Interviewer: Which surface does this antibody Fv cover on its target, the thiamine biosynthesis protein ThiS from Bacteroidota? These are the sequences, numbered sequentially along each chain.

Target: MTITLKYFGLIADITNTNEELYSLEKSDFTTNDLIKELNKRYIGLQNISFAIAVNKSITTTAINLNNNDIIALLPPFAGG

Starting design: VH: QITLKESGPTLVKPTQTLTLTCTFSGFPLNTISLVVSWIRQPPGKALEWLASINGRDIKSYNPSLKSRLTVTKDTSKNQVVLTMTNMDPVDTATYYCARERGWGIAYWGQGTLVTVSS VL: DIQMTQSPSSLSTSVGDRVTITCRASQDVDEFVAWYQQKPGKAPKLLIYDANKLESGVASRFSGSGSGTDFTFTISSLQPEDVATYFCQQDLEYPYTFGQGTKLEIK

Modelled complex:
């Protein structure tokens, strides 16, 4: 399974990229799994609040990700 | 087929620096999602995670050992190298390299026993 | 660091019996617990991931449950080849931490 991660605002400053592919070998990978993995890989994300959008729809609960999903990591607008 | 194999000295003396090489195949170490980790197990004791390195060269170290550990990779050779300084008899353990995948550690090398003794 | 406290430390039981091993995390780890089998001189073998999901190629008599801090590993009917040490691991965050293990023997 491959998904596209898009990083916006200060999140892109932490990741040093605006976009990357993320390849996975399991079919039941969720947004919670993704947050867990990104927090391990990019330690700067552990201390900031961000929203996740899956295919342009913001989600607040764990949902399954599908092959070719586009995941946006969005900083809070209040600091904007 | 994914394989990993540890190589290096099996006997080191106290205070010496240990260098272990993990040679892997069956996956490229070229993205953030592909991670090679070093984990050790003293005889009869729990496993202890030491360090991880991913394809974007982001490294993580066990805080209790961070001052003694360095992990590097050579992707042209499919190798990950662990260096551990100031070895002590308590560091006697089987050292494993493994591939993480984000939900358990399914791919392990066979391990190499390193004995630290005078 | 998240501590994983495993119980019991050893267990001796009979072929066909149900085996239950527990693991408690010192902090909430959601479902991010794995269970491993290790035989002497061998690398660990992953059995269960995400608390309750069976790894491919692993026998269906192995199962797991739990979330948060309390986790259970079960062998529904013990077989002779299941003699090994079993341990839990949290993979929520670095440093990854492992239980001390449960040595399982047959009477």
């Amino acid at each position: 399974m491959t998904i596209t991660l898009k990083y916006f605002g200060l999140i892109a400053d932490i990741t040093n990229t605006n976009e990357e592919l993320y390849s996975l070998e399991k079919s039941d990978f969720t947004t919670n799994d993704l947050i867990k993995e990104l927090n391990k890989r990019y330690i700067g994300l552990q201390n900031i609040s961000f929203a996740i959008a899956v295919n342009k729809s913001i989600t607040t609960t764990a949902i399954n990700l599908n092959n070719n999903d586009i995941i946006a990591l969005l900083p809070p607008f209040a600091g904007g | 087929q994914i394989t990993l194999k540890e190589s290096g000295p099996t006997l080191v003396k106290p205070t010496q620096t240990l260098t272990l090489t993990c040679t892997f195949s069956g996956f490229p170490l070229n993205t953030i999602s592909l991670v090679v980790s070093w984990i050790r197990q003293p005889p009869g004791k729990a496993l202890e995670w030491l360090a991880s390195i991913n394809g974007r060269d982001i490294k993580s170290y066990n805080p209790s050992l961070k001052s003694r550990l360095t992990v590097t990779k050579d992707t042209s050779k499919n190798q990950v190298v662990l260096t551990m300084t100031n070895m002590d008899p308590v560091d006697t353990a089987t050292y494993y390299c493994a591939r993480e995948r984000g939900w358990g550690i399914a791919y392990w090398g066979q391990g190499t026993l390193v004995t630290v003794s005078s | 660091d998240i501590q994983m406290t495993q119980s019991p430390s050893s267990l001796s039981t009979s072929v066909g019996d149900r085996v239950t091993i527990t693991c408690r995390a010192s902090q909430d780890v959601d479902e991010f617990v794995a269970w491993y089998q290790q035989k002497p001189g061998k690398a660990p073998k992953l059995l269960i991931y995400d608390a309750n999901k069976l790894e491919s190629g692993v026998a269906s008599r192995f199962s797991g449950s739990g979330s948060g801090t309390d986790f259970t590993f079960t062998i529904s009917s013990l077989q002779p080849e299941d003699v090994a040490t079993y341990f839990c691991q949290q993979d929520l965050e670095y440093p990854y931490t492992f239980g001390q293990g449960t040595k399982l023997e047959i009477k």

Designer: It covers a charged helical face bearing D33, K36, E37, K40 and R41, a strand running from E20 to S23, and loop residues including E25, K26, D28, F29 and Y42. Every structure and outcome here is computed, and none has experimental support. Binder residues carry VH or VL; residues without a prefix belong to the target.

Interviewer: Each step is compared with the incumbent, the best design so far. What does VL D50L do in CDR-L2?

Designer: It underperforms badly in silico. The aspartate forms a salt bridge with K26, although it also lies near the like-charged D33. With leucine, the complex cannot be modelled reliably, so blaming the missing charge pair is only an inference.

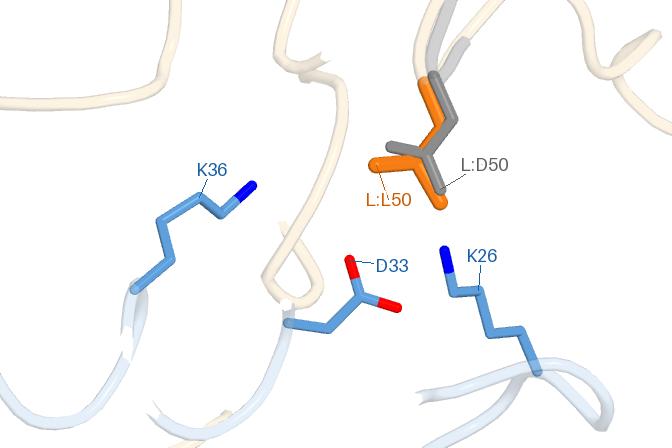
VL D50L overlaid on the earlier pose near K26, D33 and K36, with the old side chain gray, the new one orange and target residues blue. These views use one predicted model apiece and draw its polar contacts as dashes; the text counts only contacts that most of the models share.

Interviewer: And VL Y94Q, in CDR-L3?

Designer: That also underperforms by a wide margin. The tyrosine rests against K40 and hydrogen-bonds to R41. The glutamine variant has no dependable pose, perhaps because a flexible amide cannot replace a broad ring against the lysine.

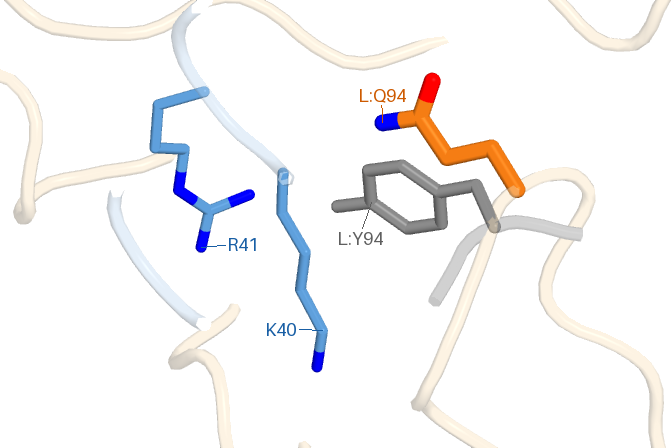
VL Y94Q beside K40 and R41.

Interviewer: What about VH W103K, in CDR-H3?

Designer: It greatly outperforms the start in silico and becomes the incumbent. Tryptophan lies against L24, E25, K26 and F29. Lysine keeps contact with K26 and F29, reaches D28 and forms a salt bridge with D33. That pairing plausibly outweighs the accompanying loss of the bridge between VL D50 and K26.

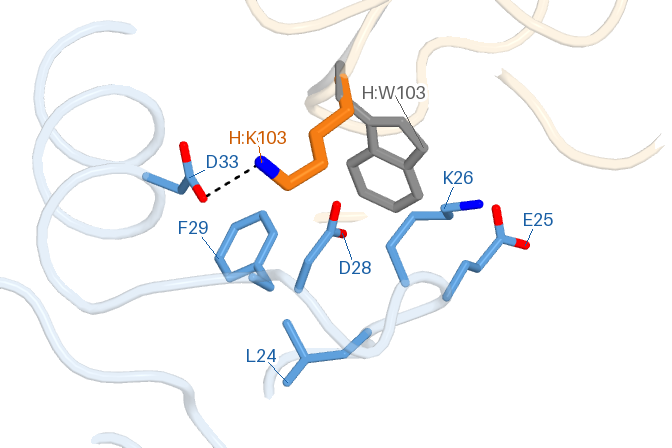
VH W103K among L24, E25, K26, D28, F29 and D33.

Interviewer: How do VH S33G, VH K103W and VL F32D fare together?

Designer: They fall far below the incumbent. In CDR-H1, glycine gives up serine's hydrogen bond to the S23 backbone and most of its contact with Y22. Tryptophan forfeits the D33 bridge. The CDR-L1 aspartate pairs with K36, where phenylalanine merely packs, but this apparently cannot compensate.

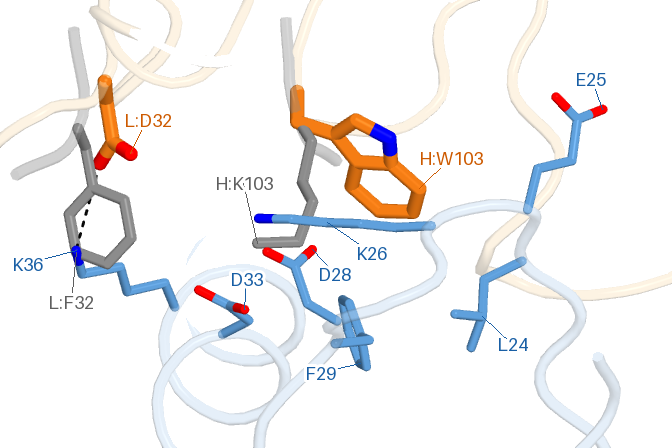
VH K103W and VL F32D with K26, F29, D33 and K36.

Interviewer: What happens with VH G102V, in CDR-H3?

Designer: It underperforms heavily. Valine retains the backbone hydrogen bond to K36 and adds contacts with Y22, L24, F29 and E37. However, neighbouring VH K103 comes away from K26 and F29, and VL D91 loses its backbone hydrogen bond to K36. A side chain here seems to disturb its surroundings.

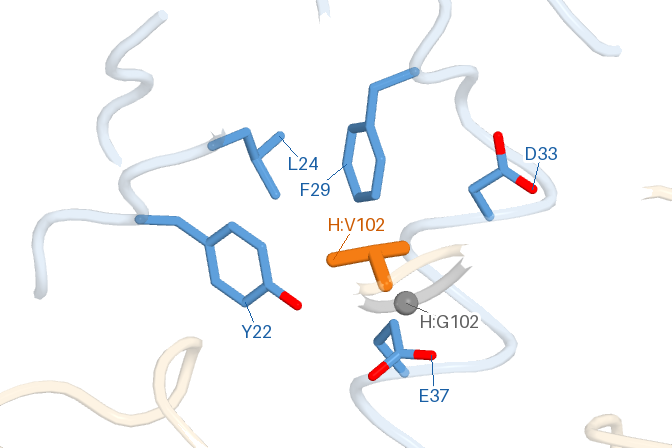
VH G102V amid Y22, L24, F29, D33 and E37.

Interviewer: Suppose VH I32V in CDR-H1 is paired with VL F32Y in CDR-L1?

Designer: The pair outperforms the incumbent in silico, and both edits carry forward. The smaller valine still touches E20, Y22, R41 and Y42, and its backbone now hydrogen-bonds to R41. Tyrosine keeps the ring against K36 while adding a hydrogen bond to D33. Each adds a polar contact while retaining its packing, so either could explain the gain.

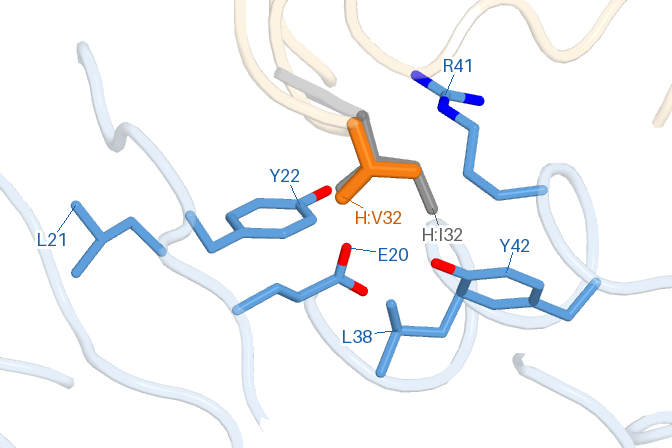
VH I32V near E20, Y22, R41 and Y42.

Interviewer: Where does the step with VH V32I, VH S33G and VL Y32D land?

Designer: Far behind. The edited positions lose their hydrogen bonds to R41, the S23 backbone and D33, respectively. VL D32 and VL D30 both gain salt bridges with K36, but VH G102 loses its backbone bond to that residue. Extra charge pairs appear a poor exchange for this network.

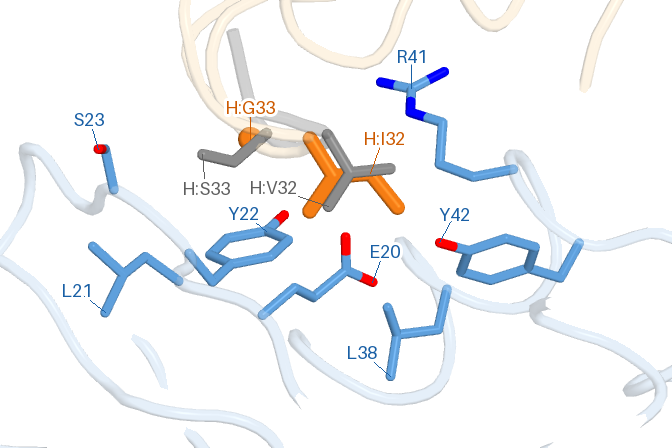
VH V32I and VH S33G alongside Y22, S23, R41 and Y42.

Interviewer: And VH S33Y, VH S60E and VL Y94F?

Designer: This set underperforms severely, with no trustworthy pose to inspect. It puts a bulky ring where serine fits against Y22 and S23, adds a CDR-H2 charge at the fringe of K40, and removes the hydroxyl from a ring touching K40. Their separate effects are unknown.

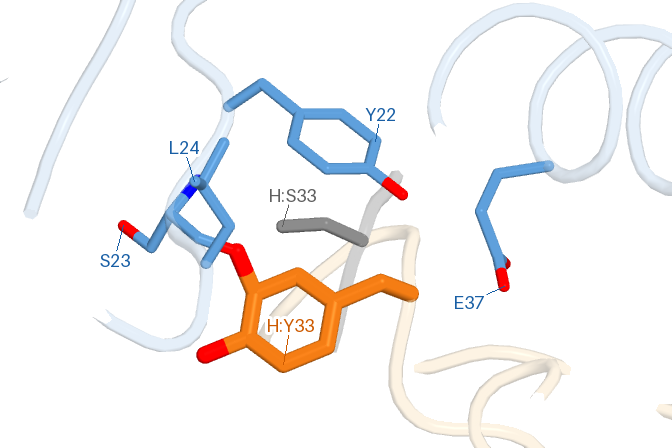
VH S33Y with Y22, S23, L24 and E37.

Interviewer: What does the framework edit VL Y49N do?

Designer: It roughly ties in silico, so the incumbent stays. Tyrosine contacts K26 and hydrogen-bonds to D28, whereas asparagine only grazes K26. Those interactions look dispensable in this setting.

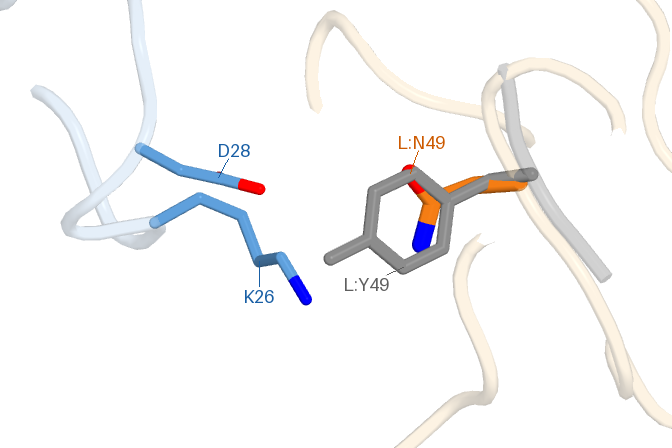
VL Y49N next to K26 and D28.

Interviewer: How about VH L34I, VH G102D and VL Y32D?

Designer: Together they underperform. The CDR-H1 position hardly engages the target with either side chain. VH D102 trades glycine's backbone bond to K36 for hydrogen bonds to the E25 and K26 backbones, and it touches F29 while VH K103 loses that contact. VL D32 again exchanges the D33 hydrogen bond for a K36 bridge. Either aspartate could be responsible.

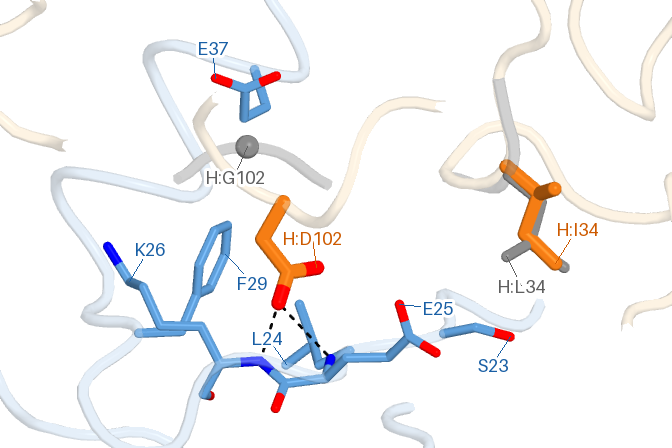
VH G102D and VH L34I near S23, L24, E25, K26 and F29.

Interviewer: What comes of VH G102I, VL Y32R and VL Y49Q?

Designer: A large drop in silico. Isoleucine contacts Y22, L24, F29 and E37 but lacks the backbone bond to K36. Arginine gives up the tyrosine's contacts to pair with E37, close to the positive K40, and glutamine makes no lasting contact. Since asparagine is tolerated at VL position 49, I suspect the other two edits more.

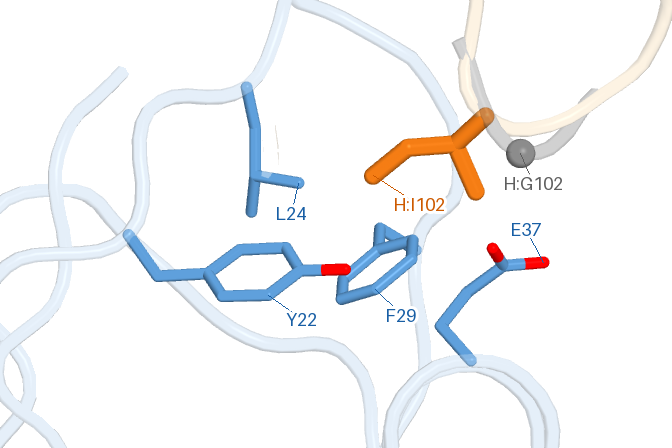
VH G102I among Y22, L24, F29 and E37.

Interviewer: And VL Y32F with VL K53N?

Designer: This variant underperforms the incumbent. Phenylalanine still lies against K36 but cannot hydrogen-bond to D33, and the CDR-L2 asparagine loses lysine's salt bridge with D28. Both remove a partner for a target aspartate, a likely source of the cost.

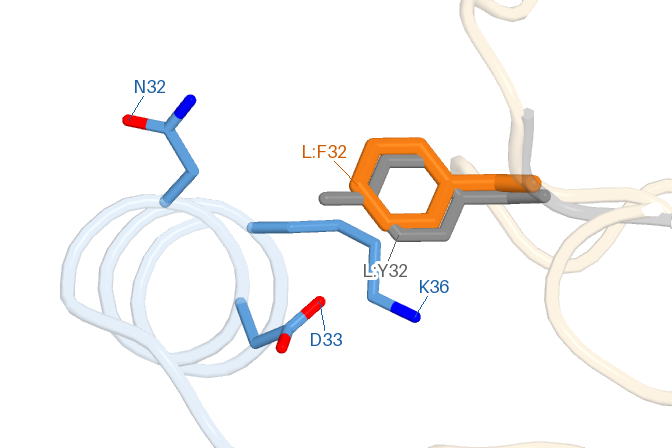
VL Y32F beside N32, D33 and K36.

Interviewer: What does VH K103W do by itself?

Designer: It underperforms sharply. Tryptophan touches E25, K26 and F29, and VL D50 regains its K26 bridge, but the D33 bridge disappears, as does the VH V32 backbone bond to R41. With the swap isolated in both directions, the predicted preference for lysine is clear.

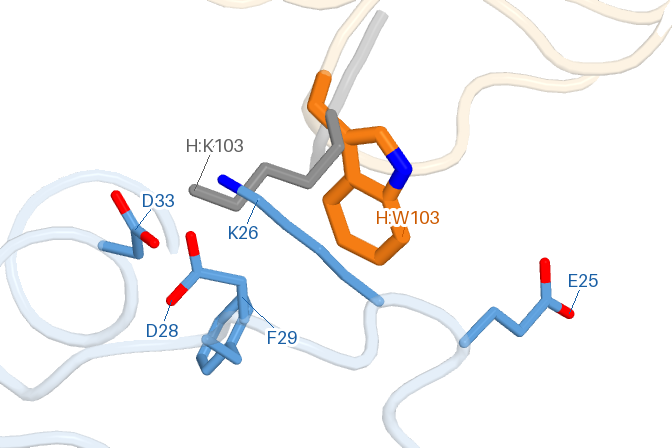
VH K103W with E25, K26, D28, F29 and D33.

Interviewer: How does VH I58E fare in CDR-H2?

Designer: It underperforms in silico. Both side chains touch Y42, so the local contacts don't explain why. Placing a charge against that ring may carry a cost in shedding water.

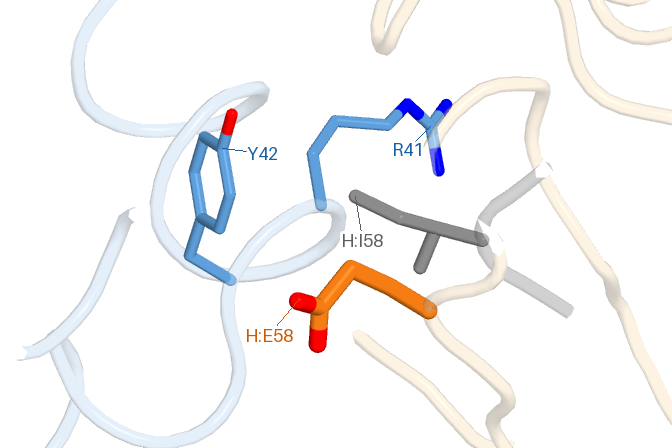
VH I58E near R41 and Y42.

Interviewer: And VL D91Y, in CDR-L3?

Designer: The incumbent outperforms it. Aspartate forms salt bridges with both K36 and K40, and its backbone hydrogen-bonds to each. Tyrosine retains only the backbone bond to K40. A negative charge seems to suit these two lysines, even with E37 nearby.

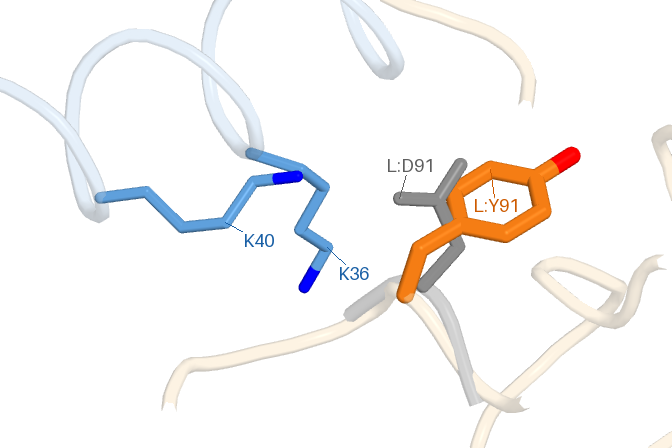
VL D91Y alongside K36 and K40.

Interviewer: What about VH T31S, VH N54A and VL E31K?

Designer: They outperform the incumbent in silico, and all three are kept. In CDR-L1, a glutamate close to the like-charged D33 becomes a lysine that pairs with it. In CDR-H1, serine hydrogen-bonds to the backbone of L21, which threonine only brushes. The CDR-H2 position stays at the edge of R41. The charge reversal is an appealing explanation, but no variant isolates it.

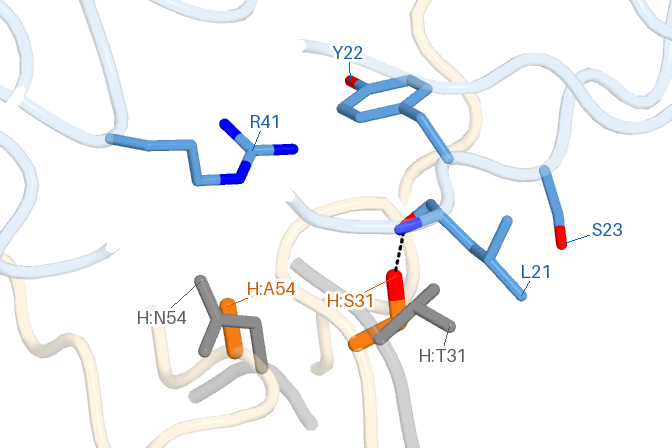
VH T31S and VH N54A with L21, Y22, S23 and R41.

Interviewer: What follows from VH S33K, VH R101K and VH Y107F?

Designer: They underperform by a long way, and the predicted placement is unreliable. In the incumbent, the serine bonds to the S23 backbone, while in CDR-H3 the arginine lies against E25 and K26 and the tyrosine hydrogen-bonds to E25. Removing both hydroxyls may matter, but the blame cannot be divided.

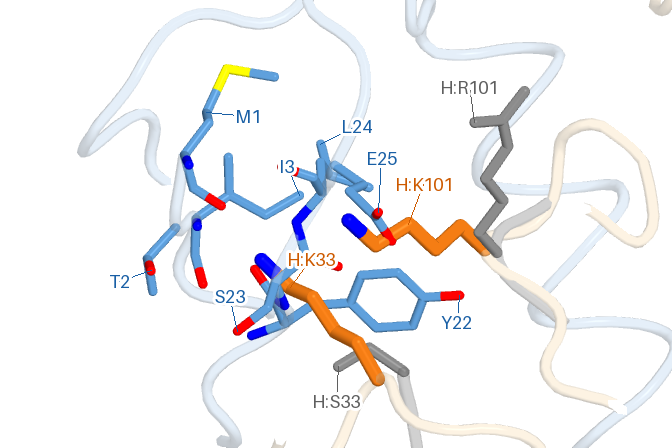
VH S33K and VH R101K overlaid on the earlier pose near Y22, S23, L24 and E25.

Interviewer: And VH K103R with VL Y94A?

Designer: That step underperforms greatly too. Arginine keeps the charge but loses the D33 bridge, bonding instead to the S27 and D28 backbones. Alanine gives up the ring's contact with K40. Because the edits come together, arginine's own effect remains open.

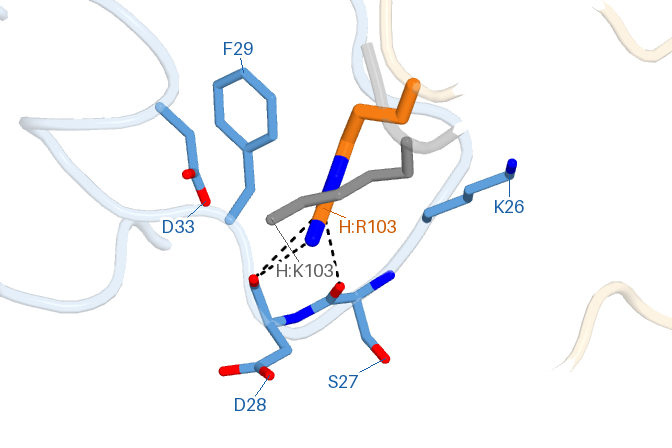
VH K103R among K26, S27, D28, F29 and D33.

Interviewer: Which design ranks highest overall?

Designer: The one carrying VH T31S, VH I32V, VH N54A, VH W103K, VL E31K and VL F32Y. It far outperforms the start in silico, with a confidently predicted interface.

Its sequence is: VH: QITLKESGPTLVKPTQTLTLTCTFSGFPLNSVSLVVSWIRQPPGKALEWLASIAGRDIKSYNPSLKSRLTVTKDTSKNQVVLTMTNMDPVDTATYYCARERGKGIAYWGQGTLVTVSS VL: DIQMTQSPSSLSTSVGDRVTITCRASQDVDKYVAWYQQKPGKAPKLLIYDANKLESGVASRFSGSGSGTDFTFTISSLQPEDVATYFCQQDLEYPYTFGQGTKLEIK

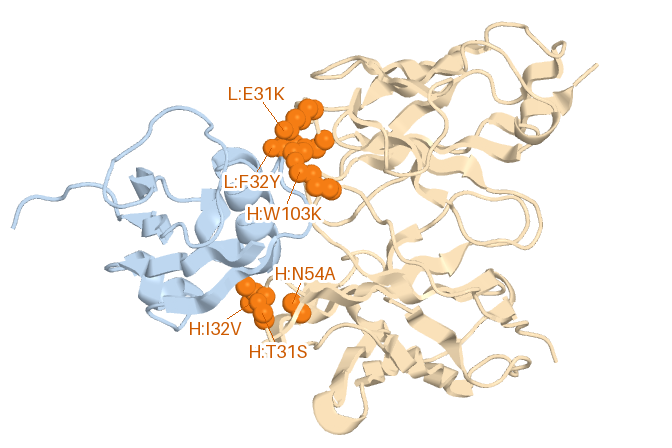
The whole final complex, with the target pale blue, the binder pale orange and side chains that differ from the start as orange spheres.

Interviewer: So what does this target want from a binder?

Designer: The predictions favor positive or hydrogen-bonding partners for D33. VH K103 has the strongest support, while VL Y32 and VL K31 each arrive alongside other edits. The target's lysines appear to want acids and rings: VL D91 pairing with K36 and K40, VL Y32 against K36, and VL Y94 against K40.

They also favor glycine at VH position 102 and hydrophobic VH I58 near R41 and Y42. Small side chains seem to suit the target strand, as with VH S31, VH V32 and VH S33, though that evidence comes from combined edits.

VL Y49 looks replaceable, whereas VL D50 deserves caution because leucine there fares poorly in the starting design. Above all, the predictions argue against adding bulk at VH G102, or trading established hydrogen bonds and the D33 salt bridge for contacts elsewhere.